# Minibinder edits against a GIY-YIG catalytic domain-containing protein

The target is a GIY-YIG catalytic domain-containing protein from Bacteroidota.

Target sequence: MNKSQVEEYLLKLENLLLFEAEKYNVELNRNWSKSFPNESAVYIFREDDEICYIGETGSLRGRMTDILNTKNHTLRRNLGNFYFSSHSEYEKPSSRKSFSESIEKLLNEKLINNLTISYILVNLGRKELEERLFYKIDPKYSLKGKRGQKVKLIIN

Starting binder sequence: EKELLELAEETIKLAEKNSGKSSKIPKSLYEKFKKAAKKMPKTEDYKNNVFTPLLRMLIRLNSPDNGFISDKEVDKEVEKIYGI

Co-folded model of the target and the binder:
Amino acid sequence: MNKSQVEEYLLKLENLLLFEAEKYNVELNRNWSKSFPNESAVYIFREDDEICYIGETGSLRGRMTDILNTKNHTLRRNLGNFYFSSHSEYEKPSSRKSFSESIEKLLNEKLINNLTISYILVNLGRKELEERLFYKIDPKYSLKGKRGQKVKLIIN
Amino acid sequence: EKELLELAEETIKLAEKNSGKSSKIPKSLYEKFKKAAKKMPKTEDYKNNVFTPLLRMLIRLNSPDNGFISDKEVDKEVEKIYGI
């Protein structure tokens, strides 16, 4: 049994995203967020040329709007936790709680100055591509298993 | 099995051509794929390699919440289609 067709497809998407997709600056304003297509996508952020976050979404524009608010995007929460957990004003954020104003300002500076975003538009295999990349790369700001359940371990 | 291979090739070719676009895999192609999958022998060996991975992708693509369906719900649908 030849299993290569799905793997070849995912490998082609992986190569397009990792090696051919354009790198965009992070500007964190509504004009920047609106500049992204309102399409299904897989996207990556890089810090110091290393992939640090991998995501998938049914609407890239909506997702890039979410990143403007710490409550709405895990990259913001995880990056803030990584850099500022020893800051005197630090309190752990959640979907209902942002960092302090001081930390949010520092976080915005990190996002704008240190990160780039790349993406490809993908409908078929969007989650599978994200999972493939996550397991190969293990990016430091992605939450392991956030969207994945342990159900696939039960099947196999 | 020949029918599933042809449908899989057609599906993948269309997905590659439409990468980055709003174009969708036709629901009729998904329905044909499901029908052919129900006819397959229910052995363990092939379910995890070519046809099941594509079937899982198609189930997600055709879910009502823009592909927001849990792995557990996808697994249930796969089992339903294979009759296990």

Every structure and outcome here comes from a computed prediction rather than a laboratory measurement.

## Trial 1: F68K

F68K leaves predicted affinity essentially unchanged. Neither phenylalanine nor lysine at this binder loop position makes a lasting target contact, which probably explains why an aromatic ring can be traded for a positive charge. Binder Ile12 gains packing against target Gln5, but the starting design remains the baseline.

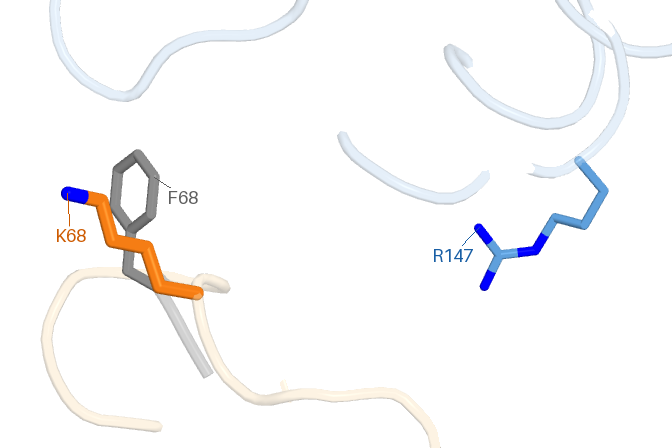
F68K with target Arg147, showing the old side chain in gray, the new one in orange and the target in blue. In every panel, a dashed line is a polar contact in that particular model; the text follows the consensus of the predictions, so the two can differ.

## Trial 2: A15E, K21R, F68M and D71E

Together, A15E, K21R, F68M and D71E are strongly disfavored by the calculation. The variant has no reliable placement on the target. In the baseline, Ala15 of binder helix 1 sits against target Tyr9 and Leu124, while binder Lys21 grazes target Leu121 and binder Asp71 lies near target Glu131. A charged glutamate may fit poorly in alanine's hydrophobic spot, but no edit can be singled out.

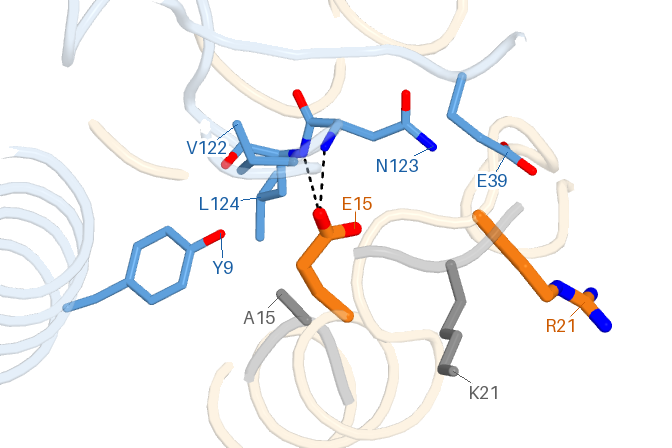
A15E and K21R with target Tyr9, Glu39, Val122, Asn123 and Leu124.

## Trial 3: D71N

With D71N, the modelled interaction stays about the same. Asp71, in binder helix 4, puts a negative charge near target Glu131, and neutral asparagine replaces that pairing with a hydrogen bond. The chemistry looks more suitable, yet brings no clear benefit in this design, and the edit is not kept.

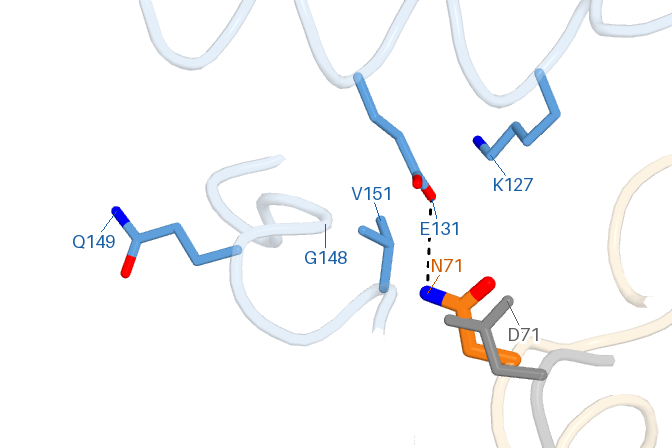
D71N with target Lys127, Glu131, Gly148, Gln149 and Val151.

## Trial 4: M57V

Predicted affinity decreases sharply with M57V. Met57, in binder helix 3, lies against target Leu10, Leu124, Gly125 and Glu128, whereas the valine variant cannot be placed with confidence. A short, branched side chain probably cannot cover the surface that flexible methionine reaches. Met57 stays.

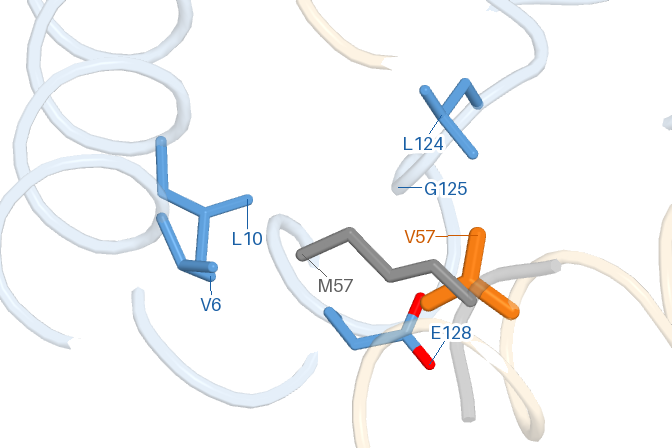
M57V with target Val6, Leu10, Leu124, Gly125 and Glu128.

## Trial 5: R60D

The R60D variant is expected to be a much weaker binder. Arg60, in binder helix 3, rests along target Lys127 and forms a salt bridge with target Glu128. With aspartate, no dependable binding arrangement emerges. The likely cost is twofold: the side chain loses its reach, and its charge now matches that of Glu128.

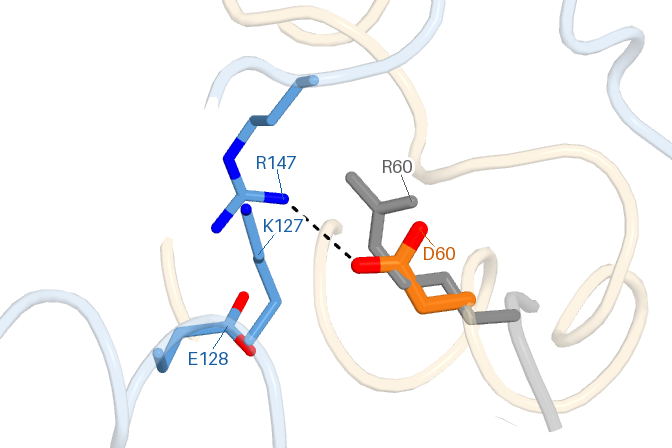
R60D with target Lys127, Glu128 and Arg147.

## Trial 6: L5E, T11I, S19G and V50P

The combination of L5E, T11I, S19G and V50P is favored by the calculation. In binder helix 1, Glu5 gains a light touch on target Met1, and Ile11 brushes target Leu124 as threonine did. Gly19, in the following loop, gives up serine's faint contacts. In helix 3, Val50 lay against target Met1 and Lys3, while Pro50 only skims Met1 and Asn2. Binder Met57 also trades target Leu10 for Tyr9.

These contacts do not clearly explain the gain. All four edits enter the baseline.

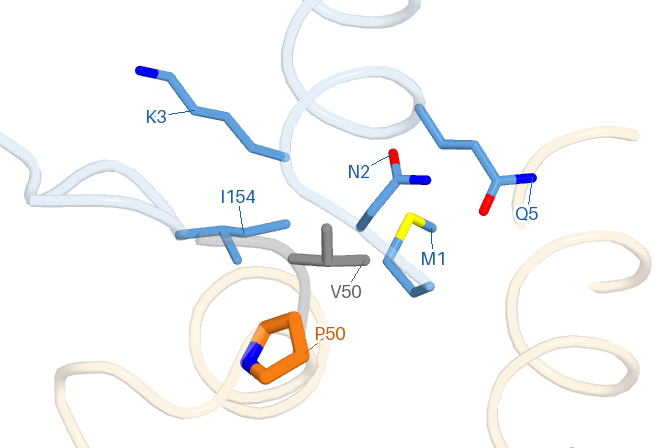
V50P with target Met1, Asn2, Lys3, Gln5 and Ile154.

## Trial 7: P53L

The modelled interaction gets much stronger with P53L. Pro53, in binder helix 3, contacts target Ile154, whereas leucine meets target Val6 and Leu153. The binder shifts, bringing its Pro50 against target Ser4 and its Leu54 against target Val6, and its Glu5 gains a backbone hydrogen bond with target Gln5.

Leucine offers more hydrophobic surface and restores a backbone NH within the helix, and either could help seat the binder. P53L joins the baseline.

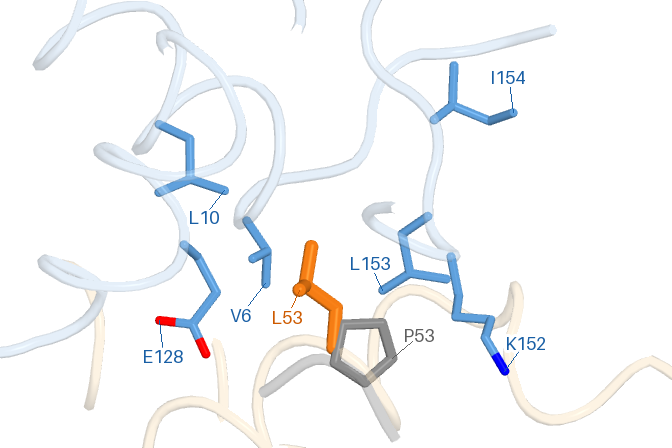
P53L with target Val6, Leu10, Glu128, Leu153 and Ile154.

## Trial 8: R60M

R60M is computed to be unfavorable. Methionine preserves the packing against target Lys127 but cannot form the salt bridge with target Glu128, and binder Leu53 loses its contact with target Leu153. This suggests that a long side chain does only part of arginine's job and that the charge matters too. Arg60 is retained.

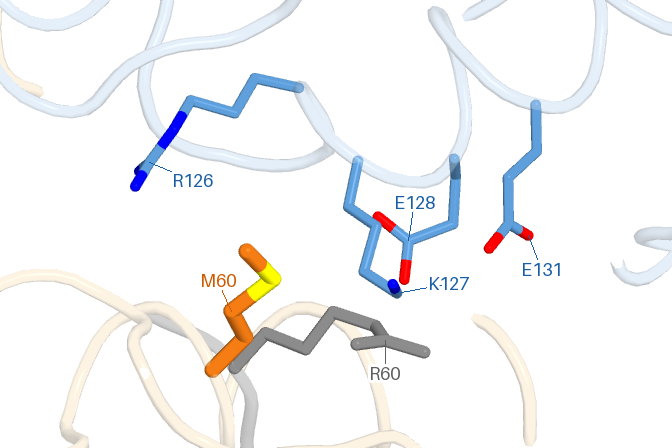
R60M with target Arg126, Lys127, Glu128 and Glu131.

## Trial 9: D71N

On the present baseline, predicted affinity increases with D71N. As in trial 3, a hydrogen bond to target Glu131 replaces a pairing of like charges. This time other hydrogen bonds appear as well: binder Glu5 adds one to target Gln5, and binder Gly19 and Gly20 bond backbone to backbone with target Asn123 and Ser40, respectively.

The value of the edit seems to depend on the surrounding design, perhaps on how the binder now sits. D71N is carried forward.

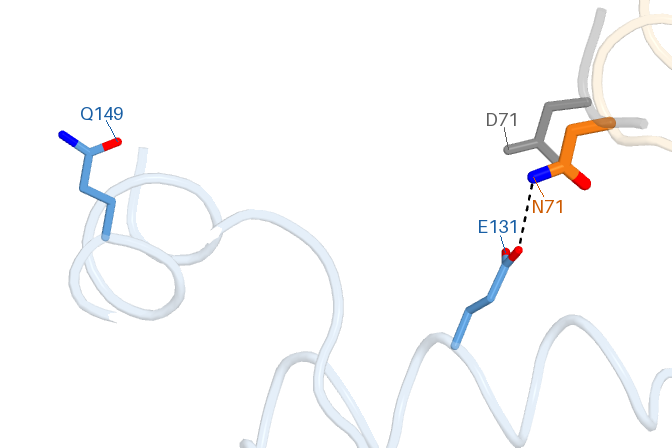
D71N with target Glu131 and Gln149.

## Trial 10: E9F, M57Q, R60K and N71I

The calculation strongly disfavors E9F, M57Q, R60K and N71I as a set. No trustworthy complex is predicted, so only the old contacts offer clues. Binder Glu9, in helix 1, hardly reaches target Gln5, but the other positions are well engaged. Glutamine makes the Met57 packing site more polar, lysine may pair differently with target Glu128, and isoleucine's side chain cannot hydrogen-bond to target Glu131. Any of these could contribute.

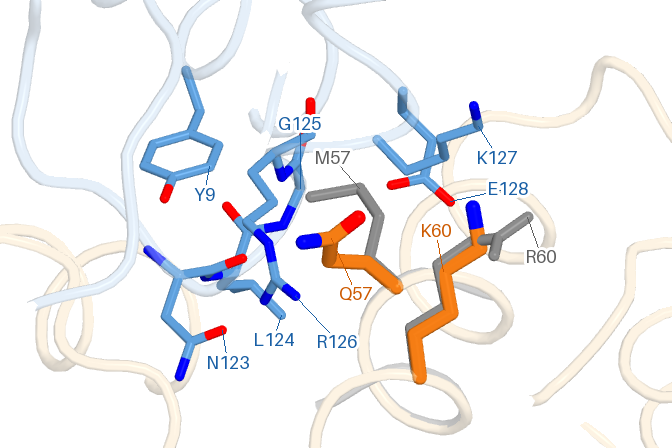
M57Q and R60K, laid onto the earlier design's pose, with target Tyr9, Leu124, Gly125, Lys127 and Glu128.

## Trial 11: E5S, L53Y, R56N and N66S

With E5S, L53Y, R56N and N66S, the modelled interaction gets much weaker. Binder Tyr53 keeps leucine's contacts with target Val6 and Glu128 and adds Leu10 and Ile154, while binder position 56 stays marginal. However, binder Ser5 retains only the backbone hydrogen bond with target Gln5, and Ser66, in a binder loop, loses asparagine's bonds to target Gly58 and Arg126. The binder's Gly19–Lys21 loop also loses bonds to target Asn123 and Ser40.

Lost hydrogen bonds may outweigh the added packing, although the edits cannot be separated.

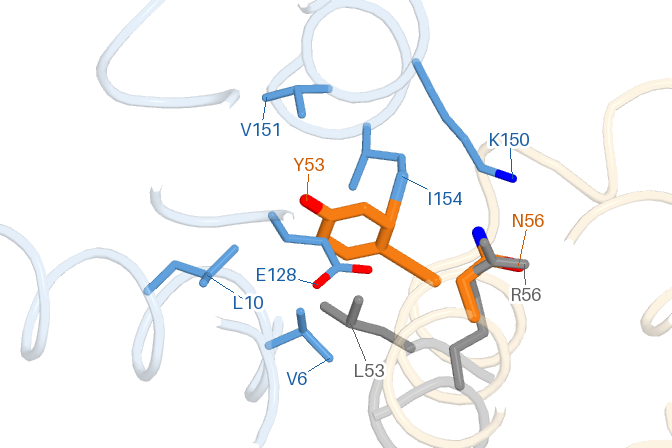
L53Y and R56N with target Val6, Leu10, Glu128 and Ile154.

## Trial 12: L58V

L58V is computed to be roughly neutral. Leu58, in binder helix 3, presses against target Leu124, which the shorter valine scarcely reaches. Binder Ala15 and Pro50 also lose packing with target Tyr9 and Val6, respectively. This part of the interface apparently tolerates some loosening, and the baseline keeps leucine.

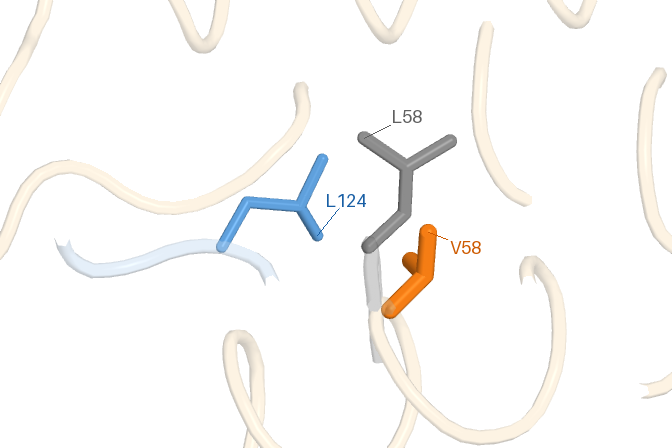
L58V with target Leu124.

## Trial 13: E16Y

Predicted affinity holds about steady with E16Y. Glu16, in binder helix 1, lies against target Tyr9 and forms a salt bridge with target Lys12. Tyrosine packs against both, so its ring may make up for the lost charge pair. The edit is not adopted.

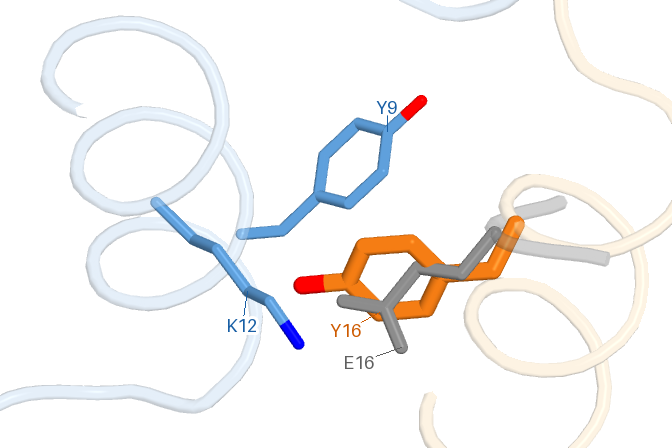
E16Y with target Tyr9 and Lys12.

## Trial 14: E16K, K21G, S22N and R60E

The variant carrying E16K, K21G, S22N and R60E is expected to be a weaker binder. Both charge reversals turn salt bridges into like-charge pairs: binder Lys16 faces target Lys12, and binder Glu60 faces target Glu128, though each keeps its packing.

In the binder loop, Gly21 bonds to the backbone of target Leu121, Asn123 and Leu124, and Asn22 gains contacts that include a hydrogen bond to target Glu39. Meanwhile, binder Gly19 and Gly20 lose their bonds to target Asn123 and Ser40. Repulsion plausibly outweighs whatever the rearranged loop offers, and the baseline stands.

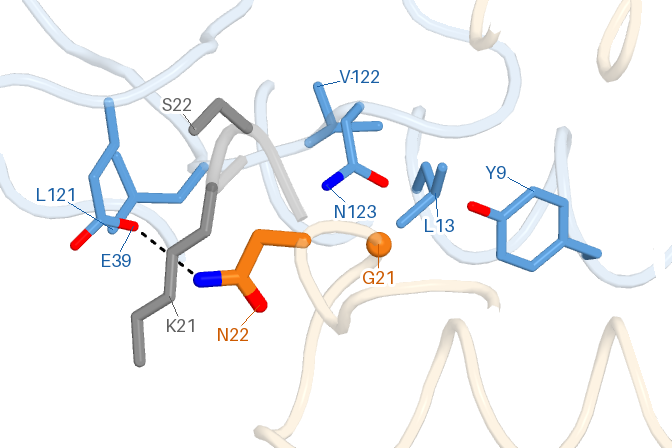
K21G and S22N, with the old binder laid onto the new pose, beside target Glu39, Leu121, Val122 and Asn123.

## Trial 15: G67D

G67D is neither favored nor disfavored by the calculation. Gly67, in a binder loop, only grazes target Arg126, whereas aspartate forms a salt bridge with it and a hydrogen bond to the backbone of target Gly58. Neighboring binder Asn66 loses its own bond to Arg126, which may cancel the gain. Gly67 stays.

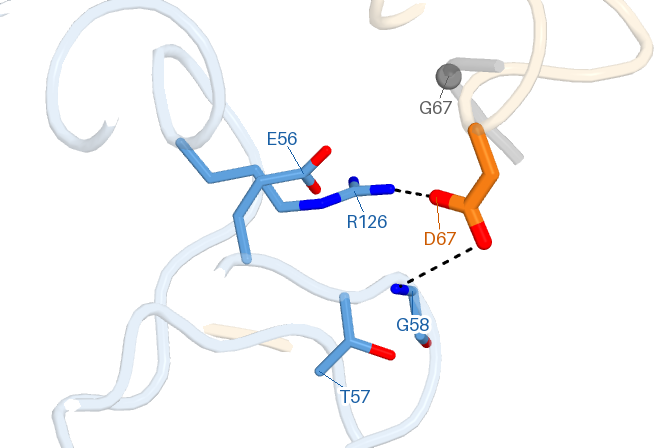
G67D, with the old binder laid onto the new pose, beside target Glu56, Thr57, Gly58 and Arg126.

## Trial 16: D45E, L61S, N71D and K72E

Predicted affinity decreases with D45E, L61S, N71D and K72E. Binder positions 45 and 72 have no persistent target contact before or after. In binder helix 3, Ser61 swaps leucine's packing against target Asn123 and Leu124 for a hydrogen bond to Asn123, while binder Asp71 returns a negative charge to the vicinity of target Glu131. The binder shifts, and its Glu5 and Ile12 let go of target Gln5.

A penalty for N71D would agree with trial 9, but the lost packing may also matter.

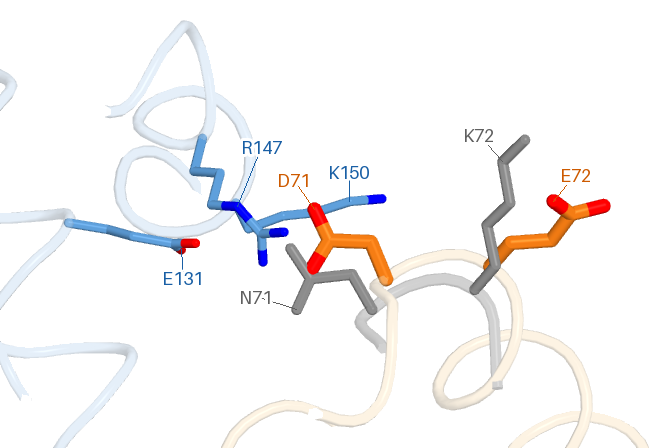
N71D and K72E with target Glu131, Arg147 and Lys150.

## Trial 17: N66Y

N66Y leaves the modelled interaction about as strong as before. Binder Asn66 hydrogen-bonds with target Gly58 and Arg126, whereas tyrosine bonds to the backbone of target Asn123 and leans against Arg126. One set of loop contacts appears to substitute for the other, and the baseline is unchanged.

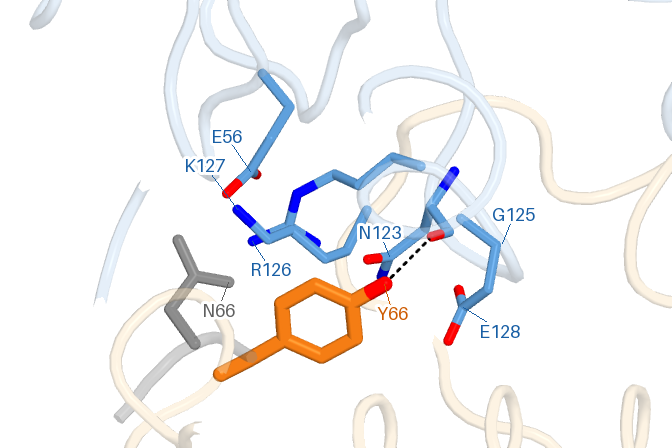
N66Y, with the old binder laid onto the new pose, beside target Asn123, Gly125, Arg126 and Lys127.

## Final design: L5E, T11I, S19G, V50P, P53L and D71N

The best design overall comes from trial 9 and includes the edits of trials 6 and 7. Its interface is predicted with confidence, and it is expected to be a much stronger binder than the starting design.

Final binder sequence: EKELEELAEEIIKLAEKNGGKSSKIPKSLYEKFKKAAKKMPKTEDYKNNPFTLLLRMLIRLNSPDNGFISNKEVDKEVEKIYGI

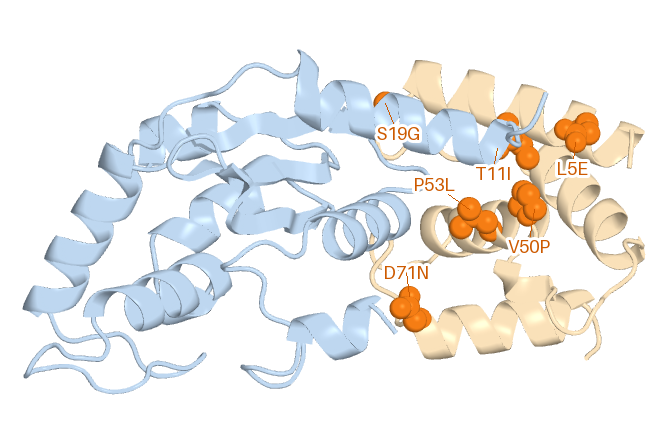
The final complex, with the target in pale blue, the binder in pale orange and the side chains that differ from the start as orange spheres.

## What the predictions favor against this target

The predictions favor a hydrophobic face on binder helix 3, with Leu53 against target Val6 and a long, flexible Met57 across target Tyr9, Leu124, Gly125 and Glu128. Binder Leu54 and Leu61, with Ile12 and Ala15 from helix 1, extend this packing. Near the target's acidic residues, the preferred side chains are a long, positive Arg60 facing target Glu128 and, once the other retained edits are present, a neutral Asn71 facing target Glu131. Hydrogen bonds from binder Glu5, Asn66 and the Gly19–Lys21 backbone complete the modelled interface.

The clearest things to avoid in the binder are proline at 53, valine at 57, and aspartate or methionine at 60. Glutamate at 15, lysine at 16, tyrosine at 53 and serine at 61 are suspect, though each appears only alongside other edits. Binder positions 16, 58, 66, 67 and 68 each tolerate a substitution with little computed change, so a new contact alone is no assurance of higher predicted affinity.